The binder covered a long, mostly helical surface of the target, a SMODS and SLOG-associating 2TM effector domain-containing protein from Gammaproteobacteria. Much of that surface was hydrophobic and dotted with serines, while one end was rich in charged and polar side chains. The binder, a 66-residue miniprotein, laid two helices along it.

Target sequence: MSQSELLEKWRRMIVRLQIEHEVGARDFEKFSWKLGIPCVALSAVVSASAFSSIANSELVWPRYLAAGFSILTLVLSSLQTFLNFDSRAAAHQDAAEKLGAMAREIQEELASGKQDGSLGAVVTDLRKRLDAVLADAPTLPKSTIRRLGAGGGVPGDLARQEQDSVSV

Starting binder: DKAALALALMALRQPYVPIARMNDYQRWRREHRGPSEENEAAIEILETQMEIDEKVMALLEKELAQ

In silico complex, binder last:
């Protein structure tokens, strides 16, 4: 296998990995909002109930309402804090950005017209950098990998990006 | 009496953390991808709720200190 063929194979692999991490980041964004919307709504109810309890201390109902929703809010917010989906989304997006930069660099090296014999140092450098990025990258959920394996879960903008990398 | 107010204070302090994290992520994404209507709406909603919760927490802290 020539050095240029090896670099092209690696570029295709890197673009696929980039897309996997972008989809993972989007999945964790969705999970964050699924817990976050109820969390915001519950905190608003607790705030309103607590304010009413302070402003009108003769009514007993706002205290019971505040206490009940407070317990529910504490349970939900504890779960969201533990799962920390926003940090996971950012980590996947960071990995995708690093992989995208590497893929563009490989494309530039191939476009430069260098002969296979002059690409050996580039191949060695890129292998080391790819190994470092993959070592730092967070693990994708199995559900994300399974969905991408079925071929139908790639958002249209990412599918176009992958198609462009193959065509060019 | 004060127990219900202390519970409500805790129930506002605890969710403040994930709400602030969501806001931080939305601001971070705005810097990376540029502003969008969904981003700006999310930031506005989250920051408005954080501001309201901060004010109610301050009132509860004052009430419980008495």
């Amino acid at each position: 296998m020539s050095q240029s063929e090896l670099l092209e194979k690696w570029r295709r692999m890197i673009v696929r990995l980039q897309i996997e991490h972008e989809v993972g980041a989007r999945d964790f964004e969705k999970f964050s909002w699924k817990l976050g919307i109820p969390c915001v709504a519950l905190s608003a109810v607790v705030s309103a109930s607590a304010f009413s309890s302070i402003a009108n201390s003769e009514l007993v109902w706002p205290r019971y309402l505040a206490a009940g929703f407070s317990i529910l809010t504490l349970v939900l917010s504890s779960l969201q804090t533990f799962l920390n989906f926003d940090s996971r989304a950012a980590a996947h997006q960071d990995a995708a950005e690093k992989l995208g930069a590497m893929a563009r660099e490989i494309q530039e090296e191939l476009a430069s017209g260098k002969q296979d014999g002059s690409l050996g140092a580039v191949v060695t450098d890129l292998r080391k950098r790819l190994d470092a990025v993959l070592a730092d990258a967070p693990t994708l959920p199995k559900s994300t990998i399974r969905r991408l394996g079925a071929g139908g879960g790639v958002p249209g903008d990412l599918a176009r990006q992958e198609q462009d990398s193959v065509s060019v | 009496d004060k127990a219900a107010l202390a519970l409500a204070l805790m129930a506002l302090r605890q969710p403040y953390v994930p709400i602030a994290r969501m806001n931080d992520y939305q601001r971070w994404r705005r810097e990376h991808r540029g502003p969008s209507e969904e981003n700006e709406a999310a930031i506005e909603i989250l920051e408005t709720q954080m501001e309201i919760d901060e004010k109610v927490m301050a009132l509860l802290e004052k009430e419980l200190a008495q």

All structures and outcomes here were computed rather than measured, so experiments might disagree. Each candidate carried mutations in the parent sequence, meaning the best binder up to that point.

## Candidate 1

The first mutations were Q to T at position 14 and P to S at position 18, in the binder's first helix. Q14 had hydrogen-bonded to target S77, S78 and the L74 backbone, while P18 rested against target Q80. Benchmarked against the parent sequence, the variant ranked lower for predicted binding. Both new residues bonded to target S77, and S18 also to target T81, but the shorter threonine no longer reached L74, a possible cause.

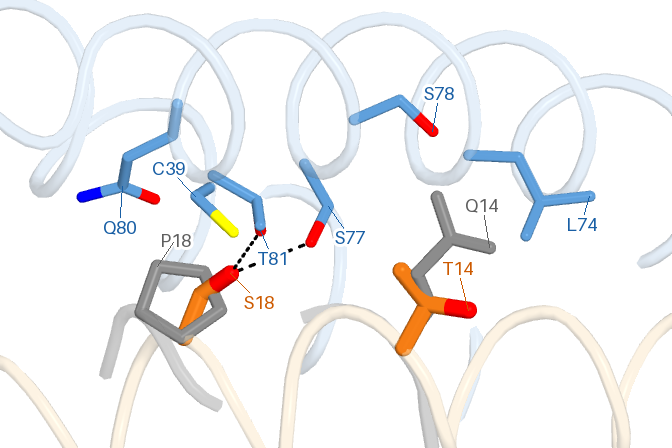
Q to T at position 14 and P to S at position 18 near target L74, S77 and Q80, with old side chains gray, new ones orange and target residues blue. In every panel, a dashed line is a polar contact in that particular model; the text counts only contacts that most of the models share.

## Candidate 2

Q to H at position 14 came with W to Y at position 28, where tryptophan had lain against target Q93. Their computed effect was to leave binding about as it was. H14 kept contact with target L74 but made no hydrogen bonds, whereas Y28 bonded to target D94 and the A90 backbone. Gain and loss may have cancelled, and the parent sequence was retained.

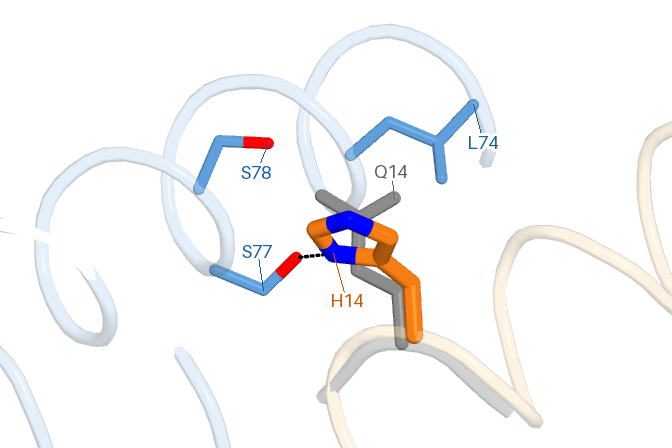
Q to H at position 14, beside target L74, S77 and S78.

## Candidate 3

This candidate combined Q to V at position 14, Y to K at position 25 and I to H at position 52. Y25 had bonded to target E29 and Q93 and covered D86, A89 and A90; binder I52 had no stable partner. Carrying these mutations, the binder was predicted to attach far less firmly. It could not be placed reliably, so loss of the tyrosine's broad footprint is only a plausible explanation.

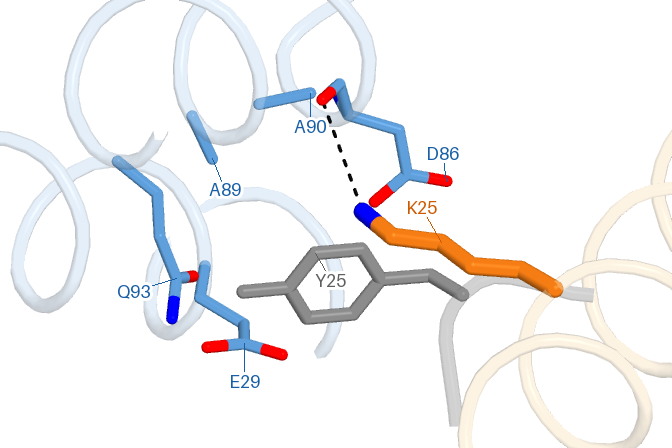
Y to K at position 25, among target E29, D86, A89, A90 and Q93.

## Candidate 4

L to V at position 5 accompanied L to M at position 7. L5 had grazed target S53, and L7 had sat against target A67 and S70. If tested, the candidate was expected to come out behind the parent sequence. V5 made no lasting contact and M7 kept only S70, suggesting that leucine's shape fitted better at one or both sites.

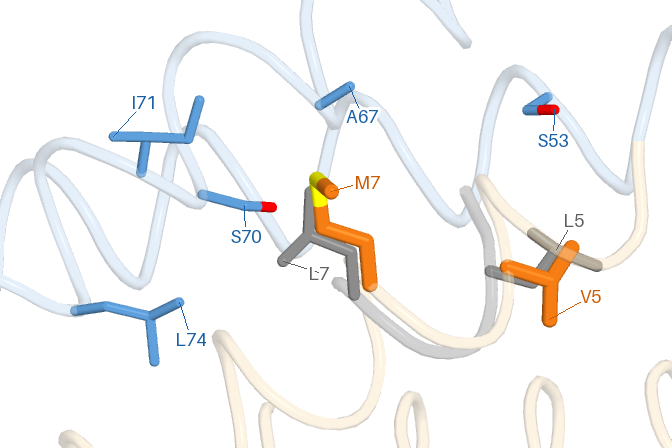
L to V at position 5 and L to M at position 7, near target S53, A67 and S70.

## Candidate 5

Next came L to A at position 12 and R to F at position 33. L12 had covered target S43, V46 and S47, while R33 formed a salt bridge with target E22, close to the like charge of R26. Against the parent sequence, the variant ranked far lower for modelled binding. A12 fell out of contact, and F33 lay against target Q93 and E97. Lost packing, lost charge pairing or both could have been responsible.

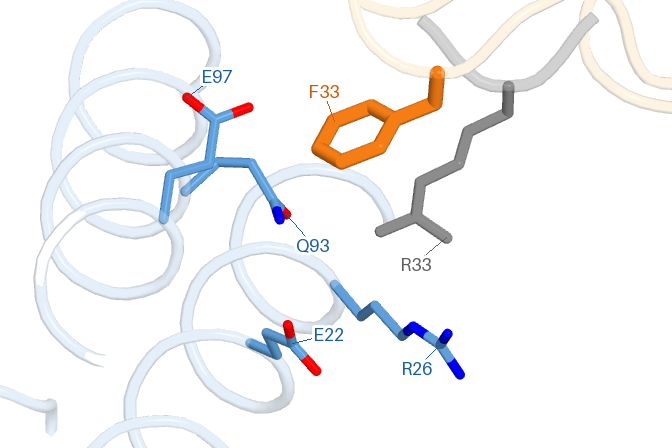
R to F at position 33, with target E22, R26, Q93 and E97.

## Candidate 6

The mutations were D to G at position 1, P to A at position 18 and W to Y at position 28. D1 had paired with target R63, while P18 and W28 touched target Q80 and Q93, respectively. Their predicted effect was to strengthen binding, and this became the parent sequence.

G1 and A18 only brushed the target. Y28 again bonded to target A90 and D94, while binder H32 gained target E97 and binder R33 paired with target E29. This polar network may have helped, but it had also formed in candidate 2, so tyrosine alone cannot take the credit.

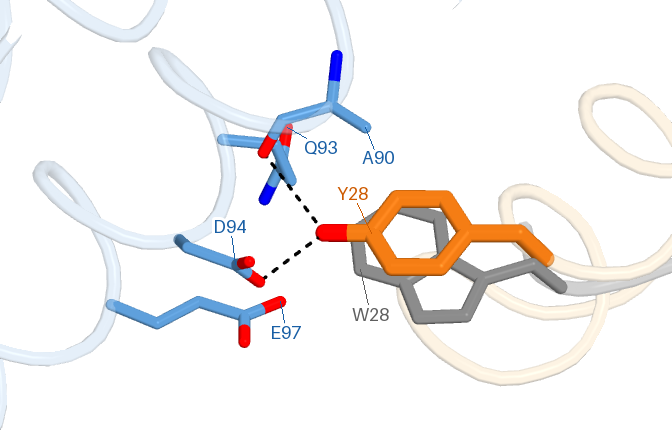
W to Y at position 28, facing target A90, Q93, D94 and E97.

## Candidate 7

M to G at position 10, L to F at position 12 and L to R at position 59 were made together. M10 had skimmed target L74, L12 had met target V46 and S47, and L59 had leaned on target F51. So altered, the binder was expected to attach much less firmly. No dependable arrangement emerged, but glycine can loosen a helix, phenylalanine may have crowded its site, and arginine put charge on a hydrophobic patch.

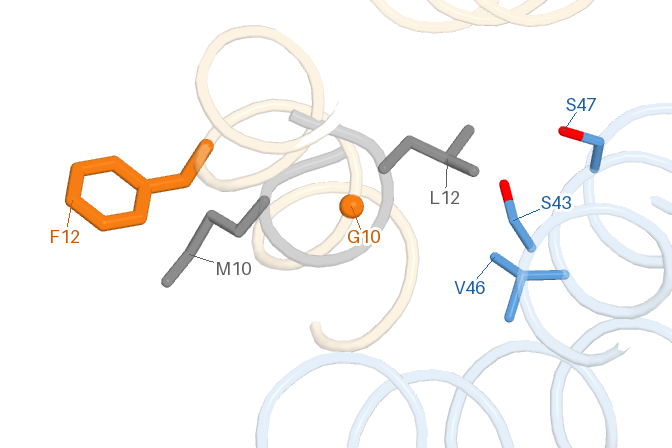
L to F at position 12 and M to G at position 10, overlaid on the parent's pose near target S43, V46 and S47.

## Candidate 8

R to N at position 21 was paired with R to I at position 33. R21 had bonded to target N84, and R33 to target E29 and Q93. In a test, this candidate would be expected to fall far behind the parent sequence. N21 scarcely reached target D86, and I33 merely touched Q93. Binder Y25 and Y28 also lost hydrogen bonds, suggesting that the wider polar network had been disturbed.

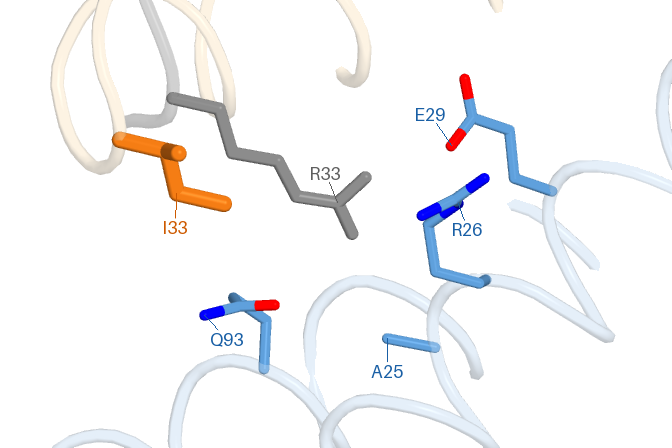
R to I at position 33, near target R26, E29 and Q93.

## Candidate 9

This candidate carried L to T at position 5, which had lightly touched target S53, and V to S at position 56, which had packed against target S47. It ranked far below the parent sequence for computed binding. Its placement was uncertain, though exchanging hydrophobic side chains for small polar ones may have weakened the interface or the helices themselves.

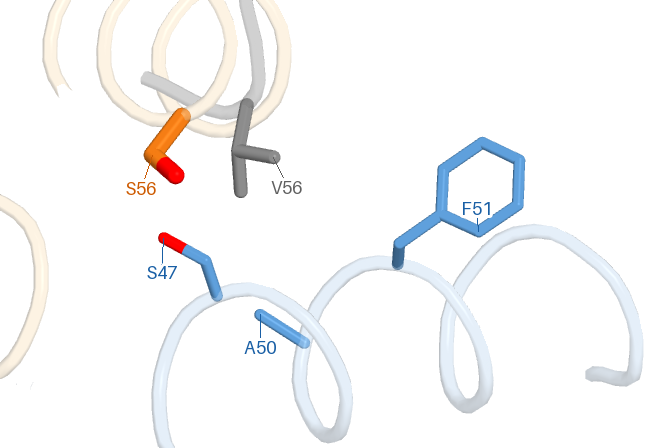
V to S at position 56, overlaid on the parent's pose beside target S47, A50 and F51.

## Candidate 10

Q to H at position 14 returned with Q to E at position 49, in the second helix. Q14 had contacted target L74 and S78, and Q49 target V40, S43 and A44. The modelled effect was to strengthen binding, and both mutations were carried forward. H14 added a hydrogen bond to target S77, and E49 added bonds to target S43 and the A44 backbone. Either residue may have helped by satisfying polar groups on an otherwise greasy surface.

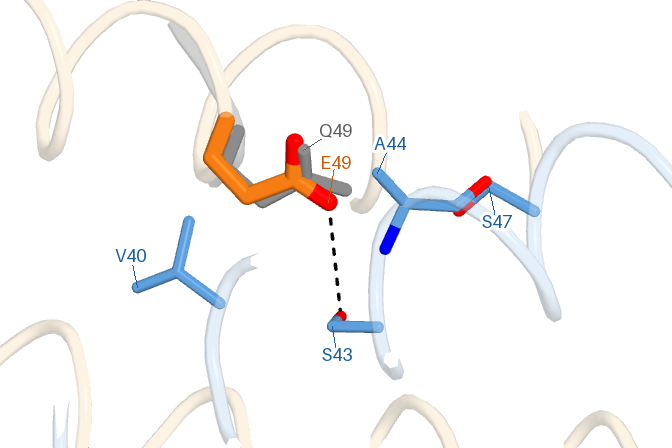
Q to E at position 49, against target V40, S43 and A44.

## Candidate 11

The mutations were A to T at position 11, R to K at position 29 and I to S at position 52. A11 had nestled against target S70 and L74, R29 had paired with target E29, and I52 had grazed target S47. With these changes, the binder was predicted to hold far less firmly. T11 and K29 kept their partners, but S52 had none, and binder H14 lost target S77 and S78. The branched threonine may have nudged the helix, although the contacts did not explain so large a drop.

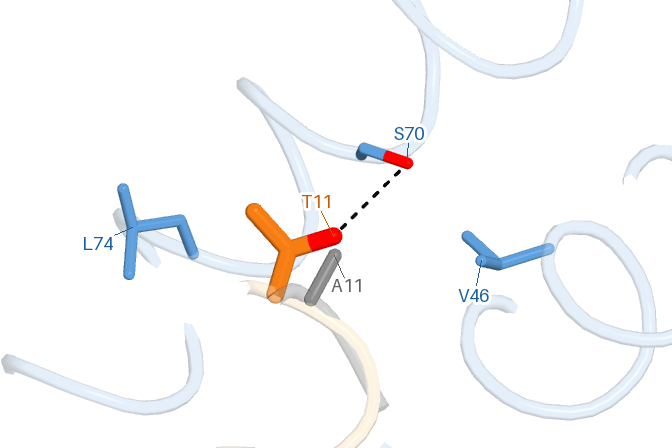
A to T at position 11, near target V46, S70 and L74.

## Candidate 12

L to S at position 12 came with D to G at position 53. L12 had rested on target V46 and S47, and D53 had hydrogen-bonded to target S43 and S47. If tested, the candidate was expected to trail the parent sequence by a wide margin. Neither replacement maintained a contact, so both helices probably lost purchase on the same patch.

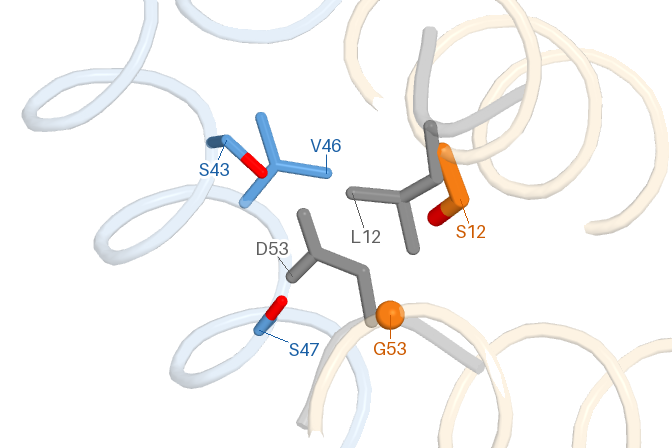
L to S at position 12 and D to G at position 53, with target S43, V46 and S47.

## Candidate 13

A to P at position 4 was combined with P to S at position 15. A4 had just reached target R63, and P15 had lain on target T73 and S77. Benchmarked against the parent sequence, the variant ranked higher for predicted binding and replaced it. P4 packed against R63 and S15 bonded to target S43, although binder H14 lost target S77 and S78. Proline is better tolerated near the start of a helix than in its middle, so backbone geometry may also have contributed.

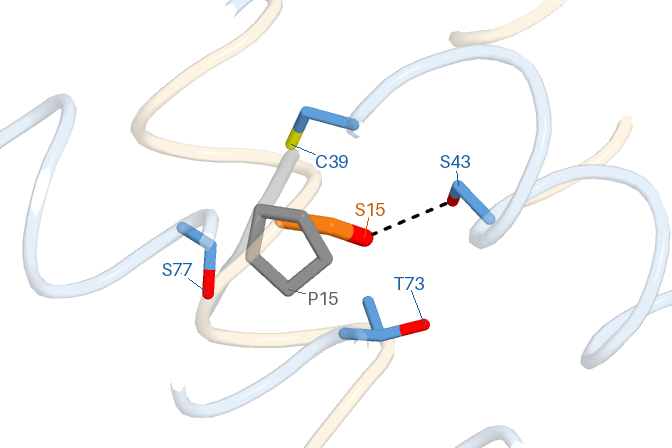
P to S at position 15, among target C39, S43, T73 and S77.

## Candidate 14

Here the mutations were L to I at position 7, R to Y at position 33 and L to F at position 59. L7 had touched target A67, S70 and I71, R33 had engaged target E29 and Q93, and L59 had met target F51. Their computed effect was to weaken binding greatly. I7 kept only S70, while Y33 bonded to target Q93 and E97 and F59 added target I54. The new contacts apparently could not offset the lost packing and salt bridge.

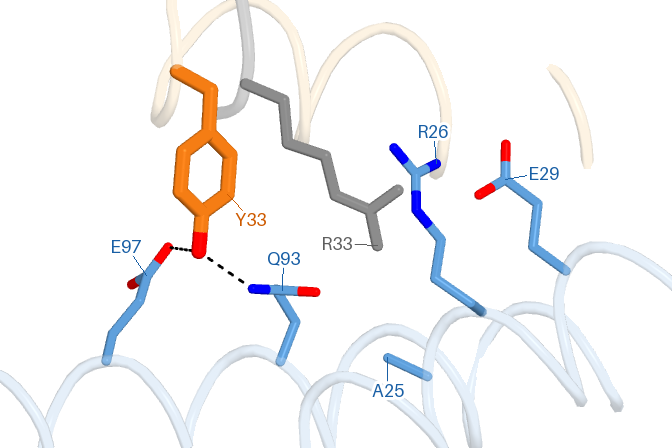
R to Y at position 33, near target R26, E29, Q93 and E97.

## Candidate 15

A to M at position 11 accompanied L to F at position 60. A11 had fitted against target S70, T73 and L74, and L60 against target A50 and I54. Carrying both mutations, the binder was expected to attach far less firmly. No trustworthy complex was obtained; the larger side chains may have overfilled closely packed sites.

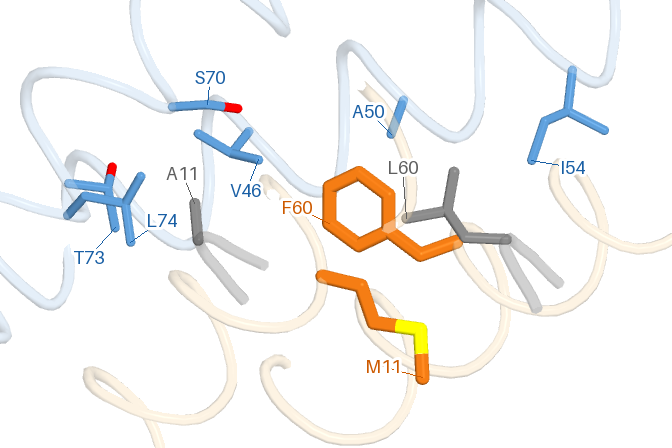
A to M at position 11 and L to F at position 60, overlaid on the parent's pose near target A50, I54, S70 and L74.

## Candidate 16

This candidate joined M to L at position 10, R to Y at position 27 and E to Q at position 49. M10 had touched target L74, binder R27 had no consistent partner, and E49 had covered target V40, S43 and A44. In a test, it was expected to come out about level with the parent sequence, which was retained. L10 and Q49 preserved the packing, and Y27 stayed out of contact. The hydrogen bond to the target's A44 backbone disappeared, suggesting that it had mattered little.

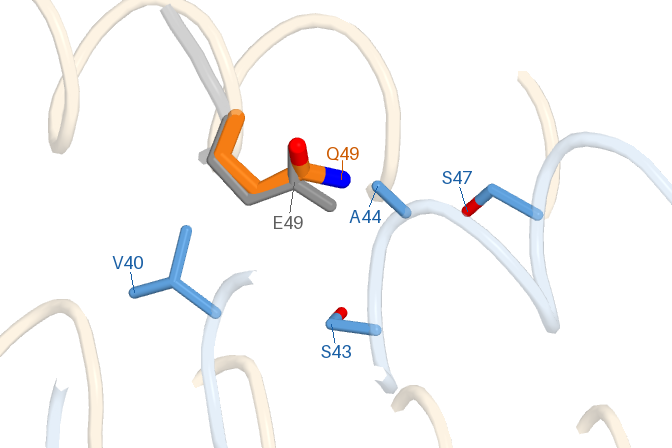
E to Q at position 49, beside target V40, S43 and A44.

## What the predictions favored

Candidate 13 was the best design, with predicted binding far above the start and a confidently modelled interface. It had accumulated G1, P4, H14, S15, A18, Y28 and E49.

Final binder: GKAPLALALMALRHSYVAIARMNDYQRYRREHRGPSEENEAAIEILETEMEIDEKVMALLEKELAQ

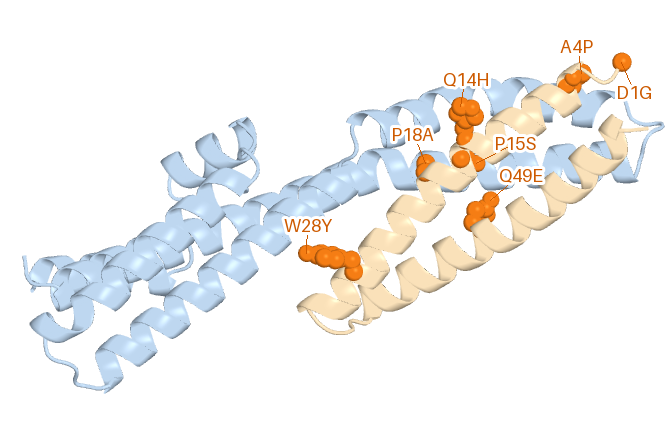
The final complex, with the target pale blue, the binder pale orange and side chains that differ from the start as orange spheres.

Because mutations always came in groups, preferences at single positions remain inferences. Along the hydrophobic stretch, the predictions favored closely fitting aliphatic side chains on the binder: leucine at 7, 12, 59 and 60, valine at 56 and a small alanine at 11. Binder S15 and D53 supplied hydrogen bonds to the target's serines, H14 lay against target L74, and either glutamate or glutamine appeared to serve at 49.

At the polar end, the predictions favored binder tyrosines at 25 and 28, which combined packing with hydrogen bonding, and arginines at 29 and 33 facing target E29. They disfavored candidates that enlarged position 11, resized 12, removed the charge at 33, or put polar residues in place of the binder's aliphatic contacts.